# Substitutions in a minibinder against an Aspergillus peptidase C51 domain

A helix-borne tryptophan sits in the middle of this site on an Aspergillus peptidase C51 domain-containing protein, surrounded by aromatic and charged neighbors. The increases, decreases and neutral effects described here are computational estimates rather than measurements, as are the structures.

Target: MTDYAQPLSKVMEMTSPPPPPMTLPDMPTPAQSIPTTLEFAPHAPATTPPIPSIAAYWNNSCAGGDVQSNYCAHYLSDAFIHAGYTELSQPNQHINARCQTTARRPIRARDMWSCFWSKAQVSSRSVQRNTGWWAVFQLNESQYWGGHVAVLDSNAWVYYGTGWYPDWDQYCYQW

Starting 63-residue binder: SLLEFLERLLEKGLSPEEVLREIKERMPSREDRRILAYEAMRRLEAANGGEFGEEIDMSFVFN

Backbone model:
Amino acid sequence: MTDYAQPLSKVMEMTSPPPPPMTLPDMPTPAQSIPTTLEFAPHAPATTPPIPSIAAYWNNSCAGGDVQSNYCAHYLSDAFIHAGYTELSQPNQHINARCQTTARRPIRARDMWSCFWSKAQVSSRSVQRNTGWWAVFQLNESQYWGGHVAVLDSNAWVYYGTGWYPDWDQYCYQW
Amino acid sequence: SLLEFLERLLEKGLSPEEVLREIKERMPSREDRRILAYEAMRRLEAANGGEFGEEIDMSFVFN
């Protein structure tokens, strides 16, 4: 799945001449999959749950059990739904594919992306540190059905999701 | 709006490859073409009743 060498683990900091800064992308670290007690500060906007609320429900699992763990949106869509994005759990013209369990969770990042791209308030192709929380969609131009979705805490530089594919076509949103 | 363009384009009954070609030819903005290509393919997949039986490469649209 991921061919990325993780960046920088081999820097010989203790014994050698000045090591150079590396050219590798500054990848965020994955969030722990075990639920933690986060300070839960949901905004109560009139219609859309805040992005940090999704991270609070991230547990790398699906309420219906796990039969399709290799789909990039599967477990994050479960967190979305628990955070209050209940339209994702109902029949929805934006969602073509759902898991085979009774939970019927969306399993494709492109479907999730379709729900949000035209109505996000802030849109960017990249995230800068210390700009708050982002929903990040990484779509694969060579495989029209391919994609990944994550939530990013840009202050901690931590993503919530099953993977991170920064070389794919990236769409980053706030709402 | 991009959605209005897409809806009119999809009404023509074109193949996926023809839809992508129209997007490439009609939309000057690379960013608009990317959004349109991703959403068009998603909608055509839904109308097809599932994934297409062959790989469709969208990359030419993005240039």

That tryptophan, target W113, lay against the binder's third helix. Each mutant was compared with the parent sequence, meaning the best design up to that point.

## E39K

Binder E39 packed against target W113 and hydrogen-bonded to S114. In the prediction, E39K appeared to impair binding severely. No reliable pose emerged, but lysine cannot accept hydrogen bonds as glutamate does, which may explain the loss.

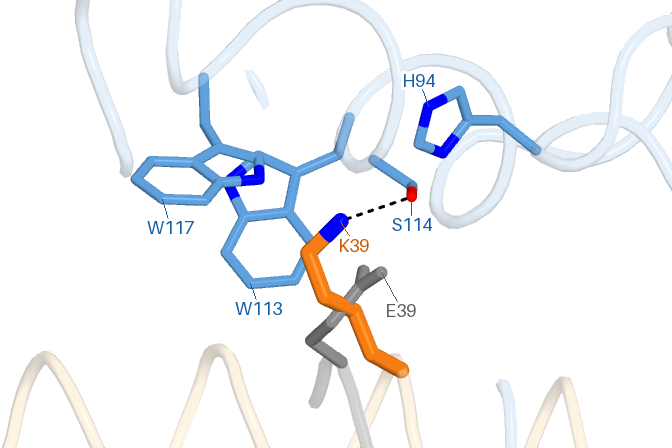
E39K near target H94, W113, S114 and W117, with the old side chain gray, the new one orange and target residues blue. Throughout, dashed lines are the polar contacts of just the one model drawn; the description keeps to bonds found in a majority of the models.

## M27F and R34I

Binder M27, in a loop, had no lasting target contact, while R34 on helix 3 formed salt bridges with target E141 and D169. Predicted affinity after both substitutions stood far below the parent's. The placement was uncertain. Losing the salt bridges is a plausible cause, though M27F may have contributed.

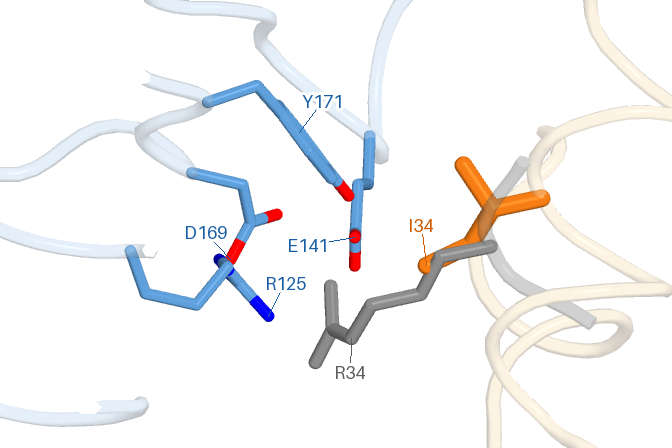
R34I beside target R125, E141, D169 and Y171.

## M27I and F52I

This mutant changed binder M27 along with loop residue F52, which lay against target Y144 and hydrogen-bonded to it through the backbone. It was predicted to engage the target less tightly than the parent. Its pose was unresolved, and either substitution could be responsible.

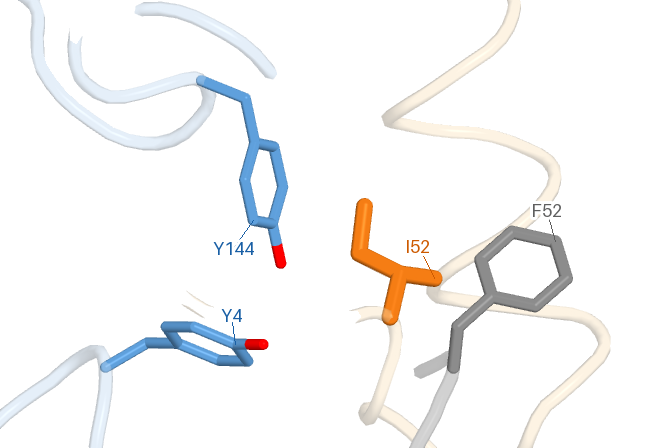
F52I with target Y4 and Y144.

## M41L and R42N

On binder helix 3, M41 touched target Y144, and R42 hydrogen-bonded to S114, N96 and the backbones of Q93 and H94. The pair was predicted to enhance affinity and became the parent sequence.

L41 now rested against target R110 and Q143. N42 gave up Q93, kept bonds to H94, N96 and S114, and added D111, while binder E39 gained a bond to target W117. A short amide may suit this polar patch beside the target's arginines, but neither substitution was tested alone.

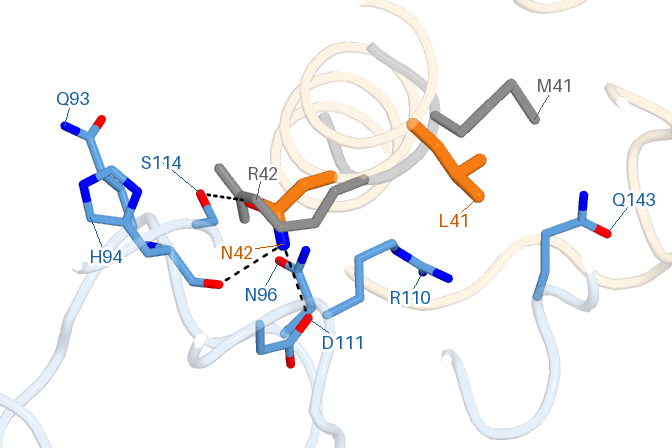
R42N and M41L among target Q93, H94, N96, R110, D111, S114 and Q143.

## I35R

Binder I35, on helix 3, nestled against target W113, W117 and Y171. Taken alone, I35R was expected to bind far less tightly than the parent. No dependable pose resulted; a long, charged side chain probably fits this aromatic cluster poorly.

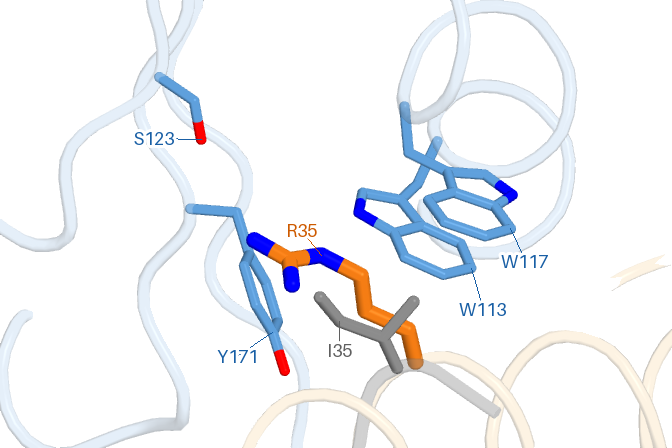
I35R near target W113, W117, S123 and Y171.

## I35T

Here the same binder isoleucine became threonine, which is smaller and polar. I35T appeared to impair predicted binding. T35 still touched target W113 and W117 but traded packing against Y171 for a backbone hydrogen bond. As with arginine, the cluster seemed to prefer a hydrocarbon side chain.

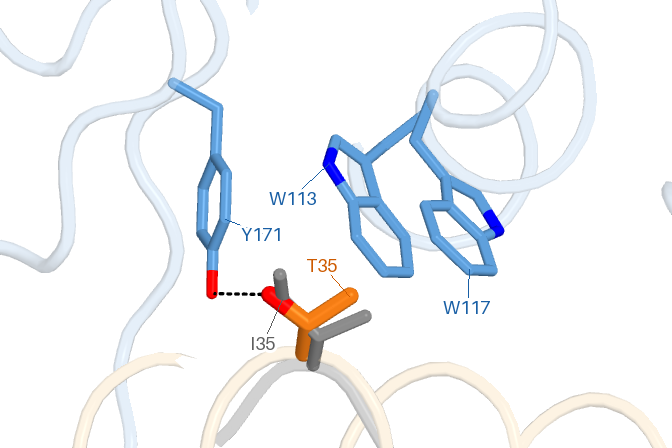
I35T against target W113, W117 and Y171.

## I35V and F62H

Binder I35 was shortened by one carbon, and F62, which touched target E141 from helix 4, became histidine. Computed affinity fell far below the parent's. The pose was unreliable. Valine may underfill the aromatic cluster, but its effect cannot be separated from that of F62H.

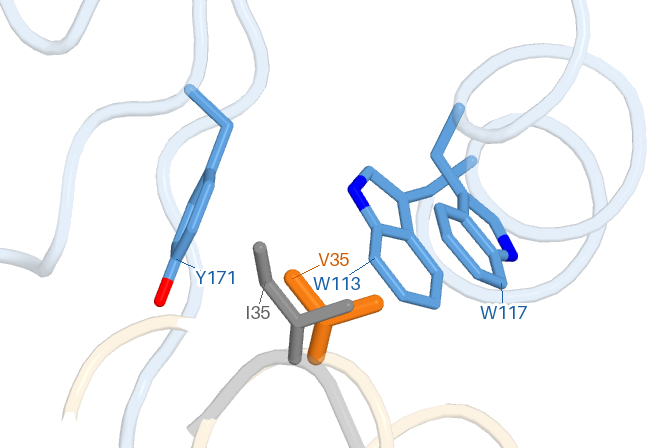
I35V with target W113, W117 and Y171.

## E45R

Binder E45, on helix 3, formed salt bridges with target R108 and R110, although it also lay near the acidic D111. The binder bearing E45R was predicted to hold the target much less tightly. No convincing pose was found, and the likely problem was a positive charge facing those arginines.

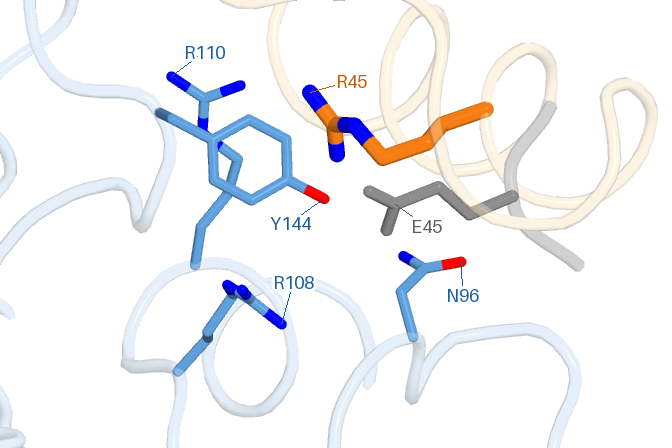
E45R near target N96, R108, R110 and Y144.

## E31R

Binder E31, early in helix 3, paired with target R125. Reversing its charge was predicted to reduce affinity. R31 made no stable target contact, suggesting that the lost salt bridge had been useful.

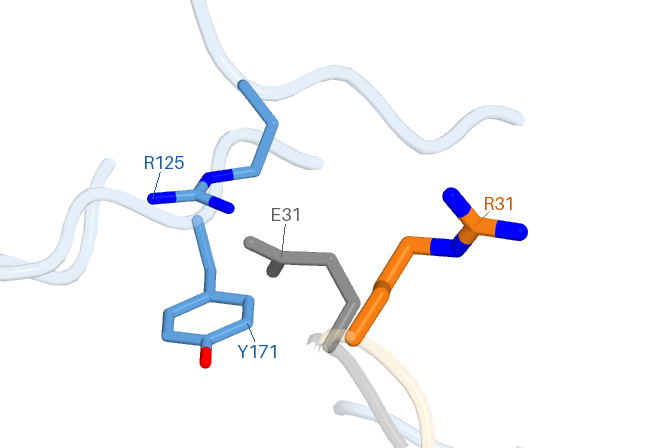
E31R beside target R125 and Y171.

## E39I and S59A

Binder E39 now touched target W113 and W117 and hydrogen-bonded to S114 and W117, whereas S59 on helix 4 only grazed target E141. Together, the substitutions were expected to weaken binding greatly. The pose was uncertain. S59A may have mattered, but isoleucine, like lysine earlier, cannot accept the glutamate's hydrogen bonds.

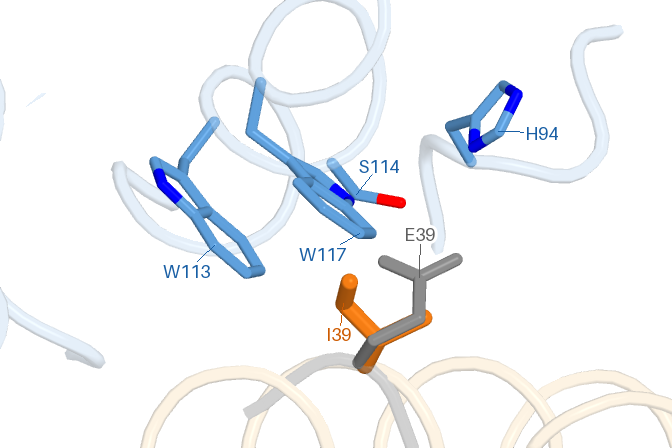
E39I, overlaid on the parent's pose, with target H94, W113, S114 and W117.

## G53I

Binder G53 sat in a loop without any persistent target contact. G53I appeared to improve modelled binding and was carried forward.

I53 made no lasting contact either. Neighboring F52 gained packing against target Y144, while binder E51 lost its salt bridge to target R108 and contacts with target Q143 disappeared. Replacing glycine may have stiffened the loop, but the contacts do not clearly explain the gain.

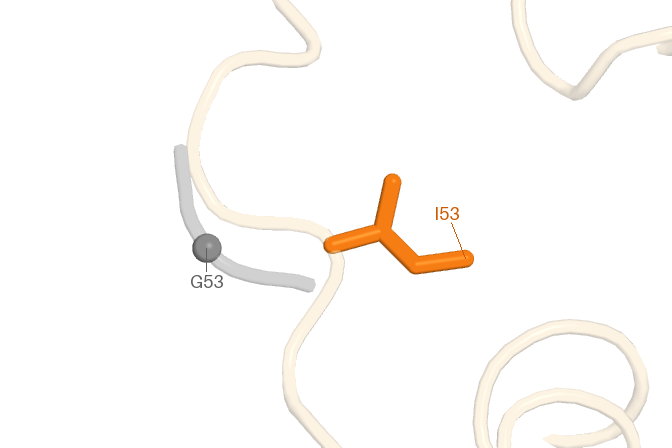
G53I, with the old binder overlaid on the new pose and no target residue close enough to draw.

## G50N

Binder G50, in the same loop, just brushed target N96. Predicted affinity after G50N stood about level with the parent's, so glycine stayed. The binder shifted, and N50 only skimmed target R108 and Y144. Binder R34 gained a salt bridge to target E141 while F52 left target Y144, so gains and losses may have cancelled.

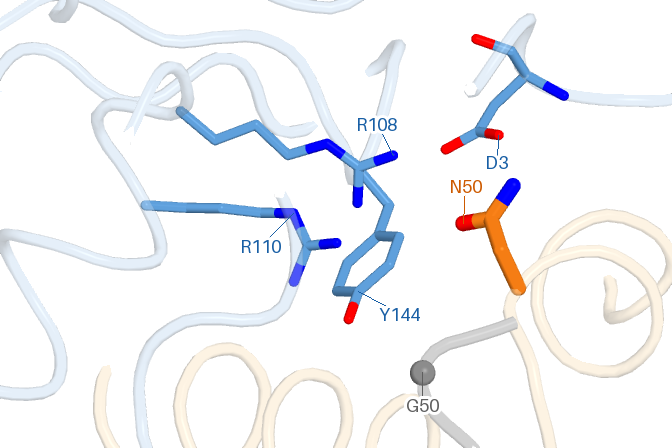
G50N near target D3, R108, R110 and Y144, with the old binder overlaid on the new pose.

## Y38W

Binder Y38, in the middle of helix 3, packed against target R110, W113, L139, D169 and Y171 and hydrogen-bonded to D169. The binder bearing Y38W was predicted to engage the target far more tightly, and it became the parent sequence.

W38 kept the hydrogen bond and extended its packing to target N140, E141 and Y144. The larger indole probably filled the pocket better while still offering a hydrogen-bond donor. The pose also shifted: binder R34 paired with target E141, F52 moved from target Y144 to W145, and the G50 backbone bonded to target R108.

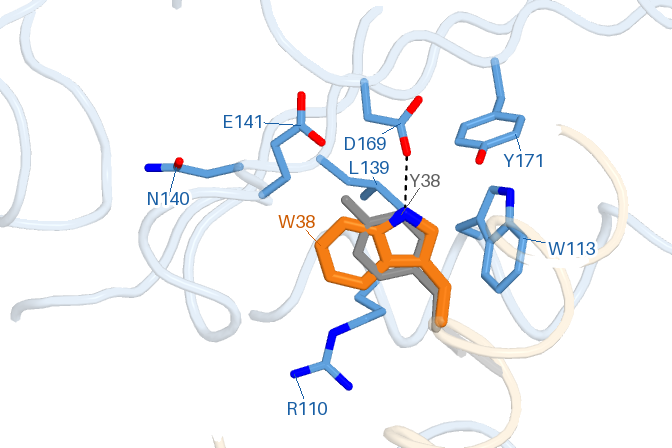
Y38W among target R110, W113, L139, N140, E141, D169 and Y171.

## G50Q

Binder G50 now made that backbone hydrogen bond to target R108. G50Q was predicted to be strongly affinity-reducing. Q50 made only glancing contact with R108, and binder F52 lost its packing against target R108 and W145. Asparagine had been tolerated before this bond formed, so the shifted loop may have needed glycine, or glutamine may simply fit less well.

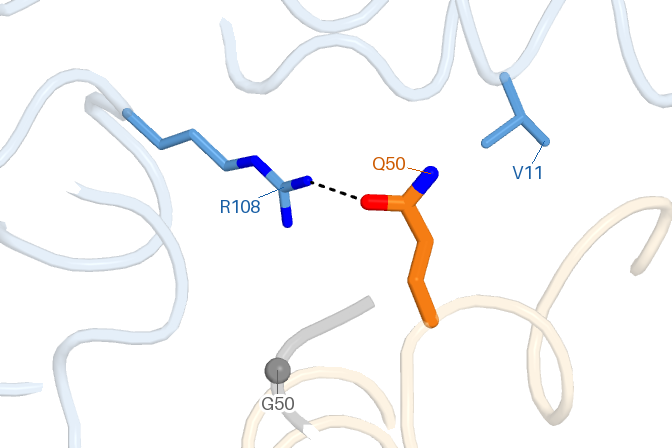
G50Q with target V11 and R108, the old binder overlaid on the new pose.

## L41F

Binder L41 lay against target R110 and Y144. On its own, L41F was expected to bind much less tightly than the parent. F41 kept both partners, but binder N42 lost packing against target S114, and G50 and F52 lost contacts with target R108. The bulkier ring may have pushed its neighbors out of position.

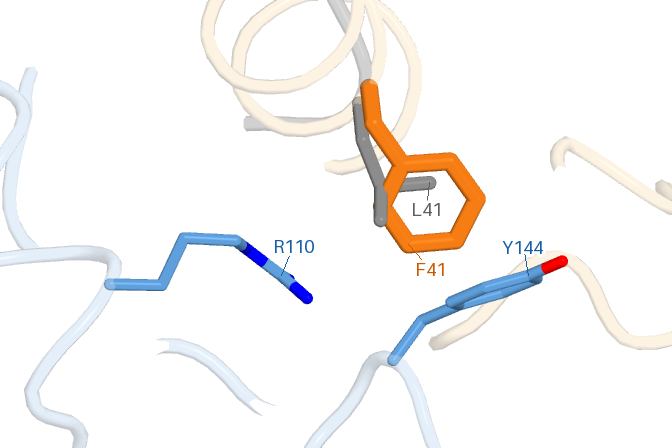
L41F against target R110 and Y144.

## E31W and R34H

By now binder E31 had only marginal contact with target R125, while R34 formed salt bridges with target E141 and D169. The pair appeared to impair predicted binding badly. W31 lay against target R125 and Y171, and H34 touched D169 and hydrogen-bonded to Y171. However, the salt bridges vanished, as did the bond from binder W38 to target D169. The new packing probably could not compensate, though neither substitution was isolated.

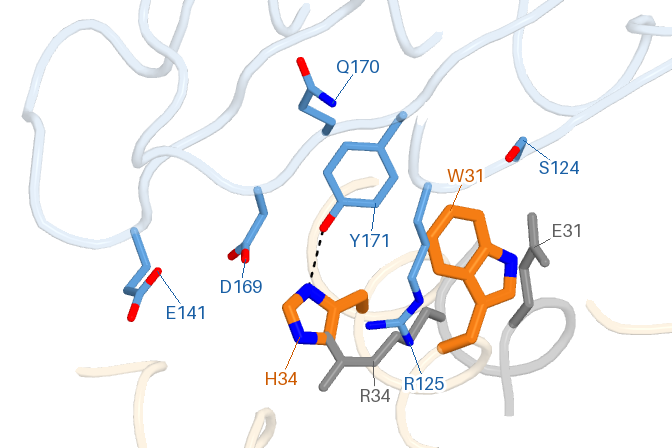
R34H and E31W near target S124, R125, E141, D169, Q170 and Y171.

## What this target wants from a binder

The best design carried Y38W, M41L, R42N and G53I. It had a confidently modelled interface and was predicted to bind far better than the starting design.

Final sequence: SLLEFLERLLEKGLSPEEVLREIKERMPSREDRRILAWEALNRLEAANGGEFIEEIDMSFVFN

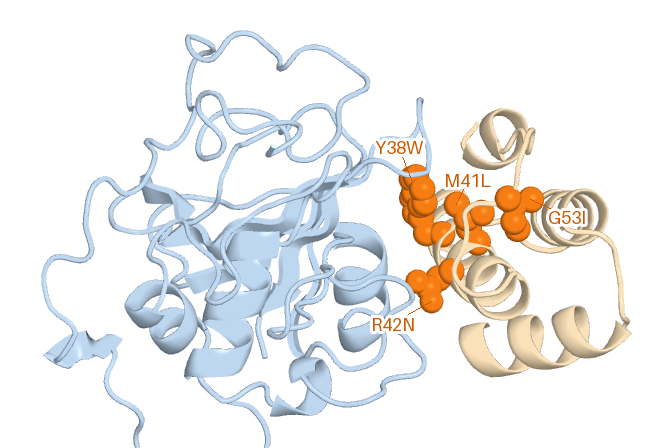
The final complex, with the target pale blue, the binder pale orange and side chains that differ from the start as orange spheres.

The predictions favor an interface carried by binder helix 3. At its center, they prefer tryptophan at 38, bonded to target D169, and isoleucine at 35, against target W113, W117 and Y171. Leucine at 41 and asparagine at 42 were favored as a pair.

Around that core, they favor glutamate at binder 39 for target S114 and W117, and at 45 for target R108 and R110. Arginine at binder 34, facing target E141 and D169, also looks worth keeping, although it was only replaced in double mutants. In the binder loop, they favor glycine at 50 in the final pose and isoleucine at 53, with F52 covering target R108 and W145.

The predictions argue against positive charge at binder positions 31, 39 and 45, polar or charged side chains at 35, phenylalanine at 41 and glutamine at 50.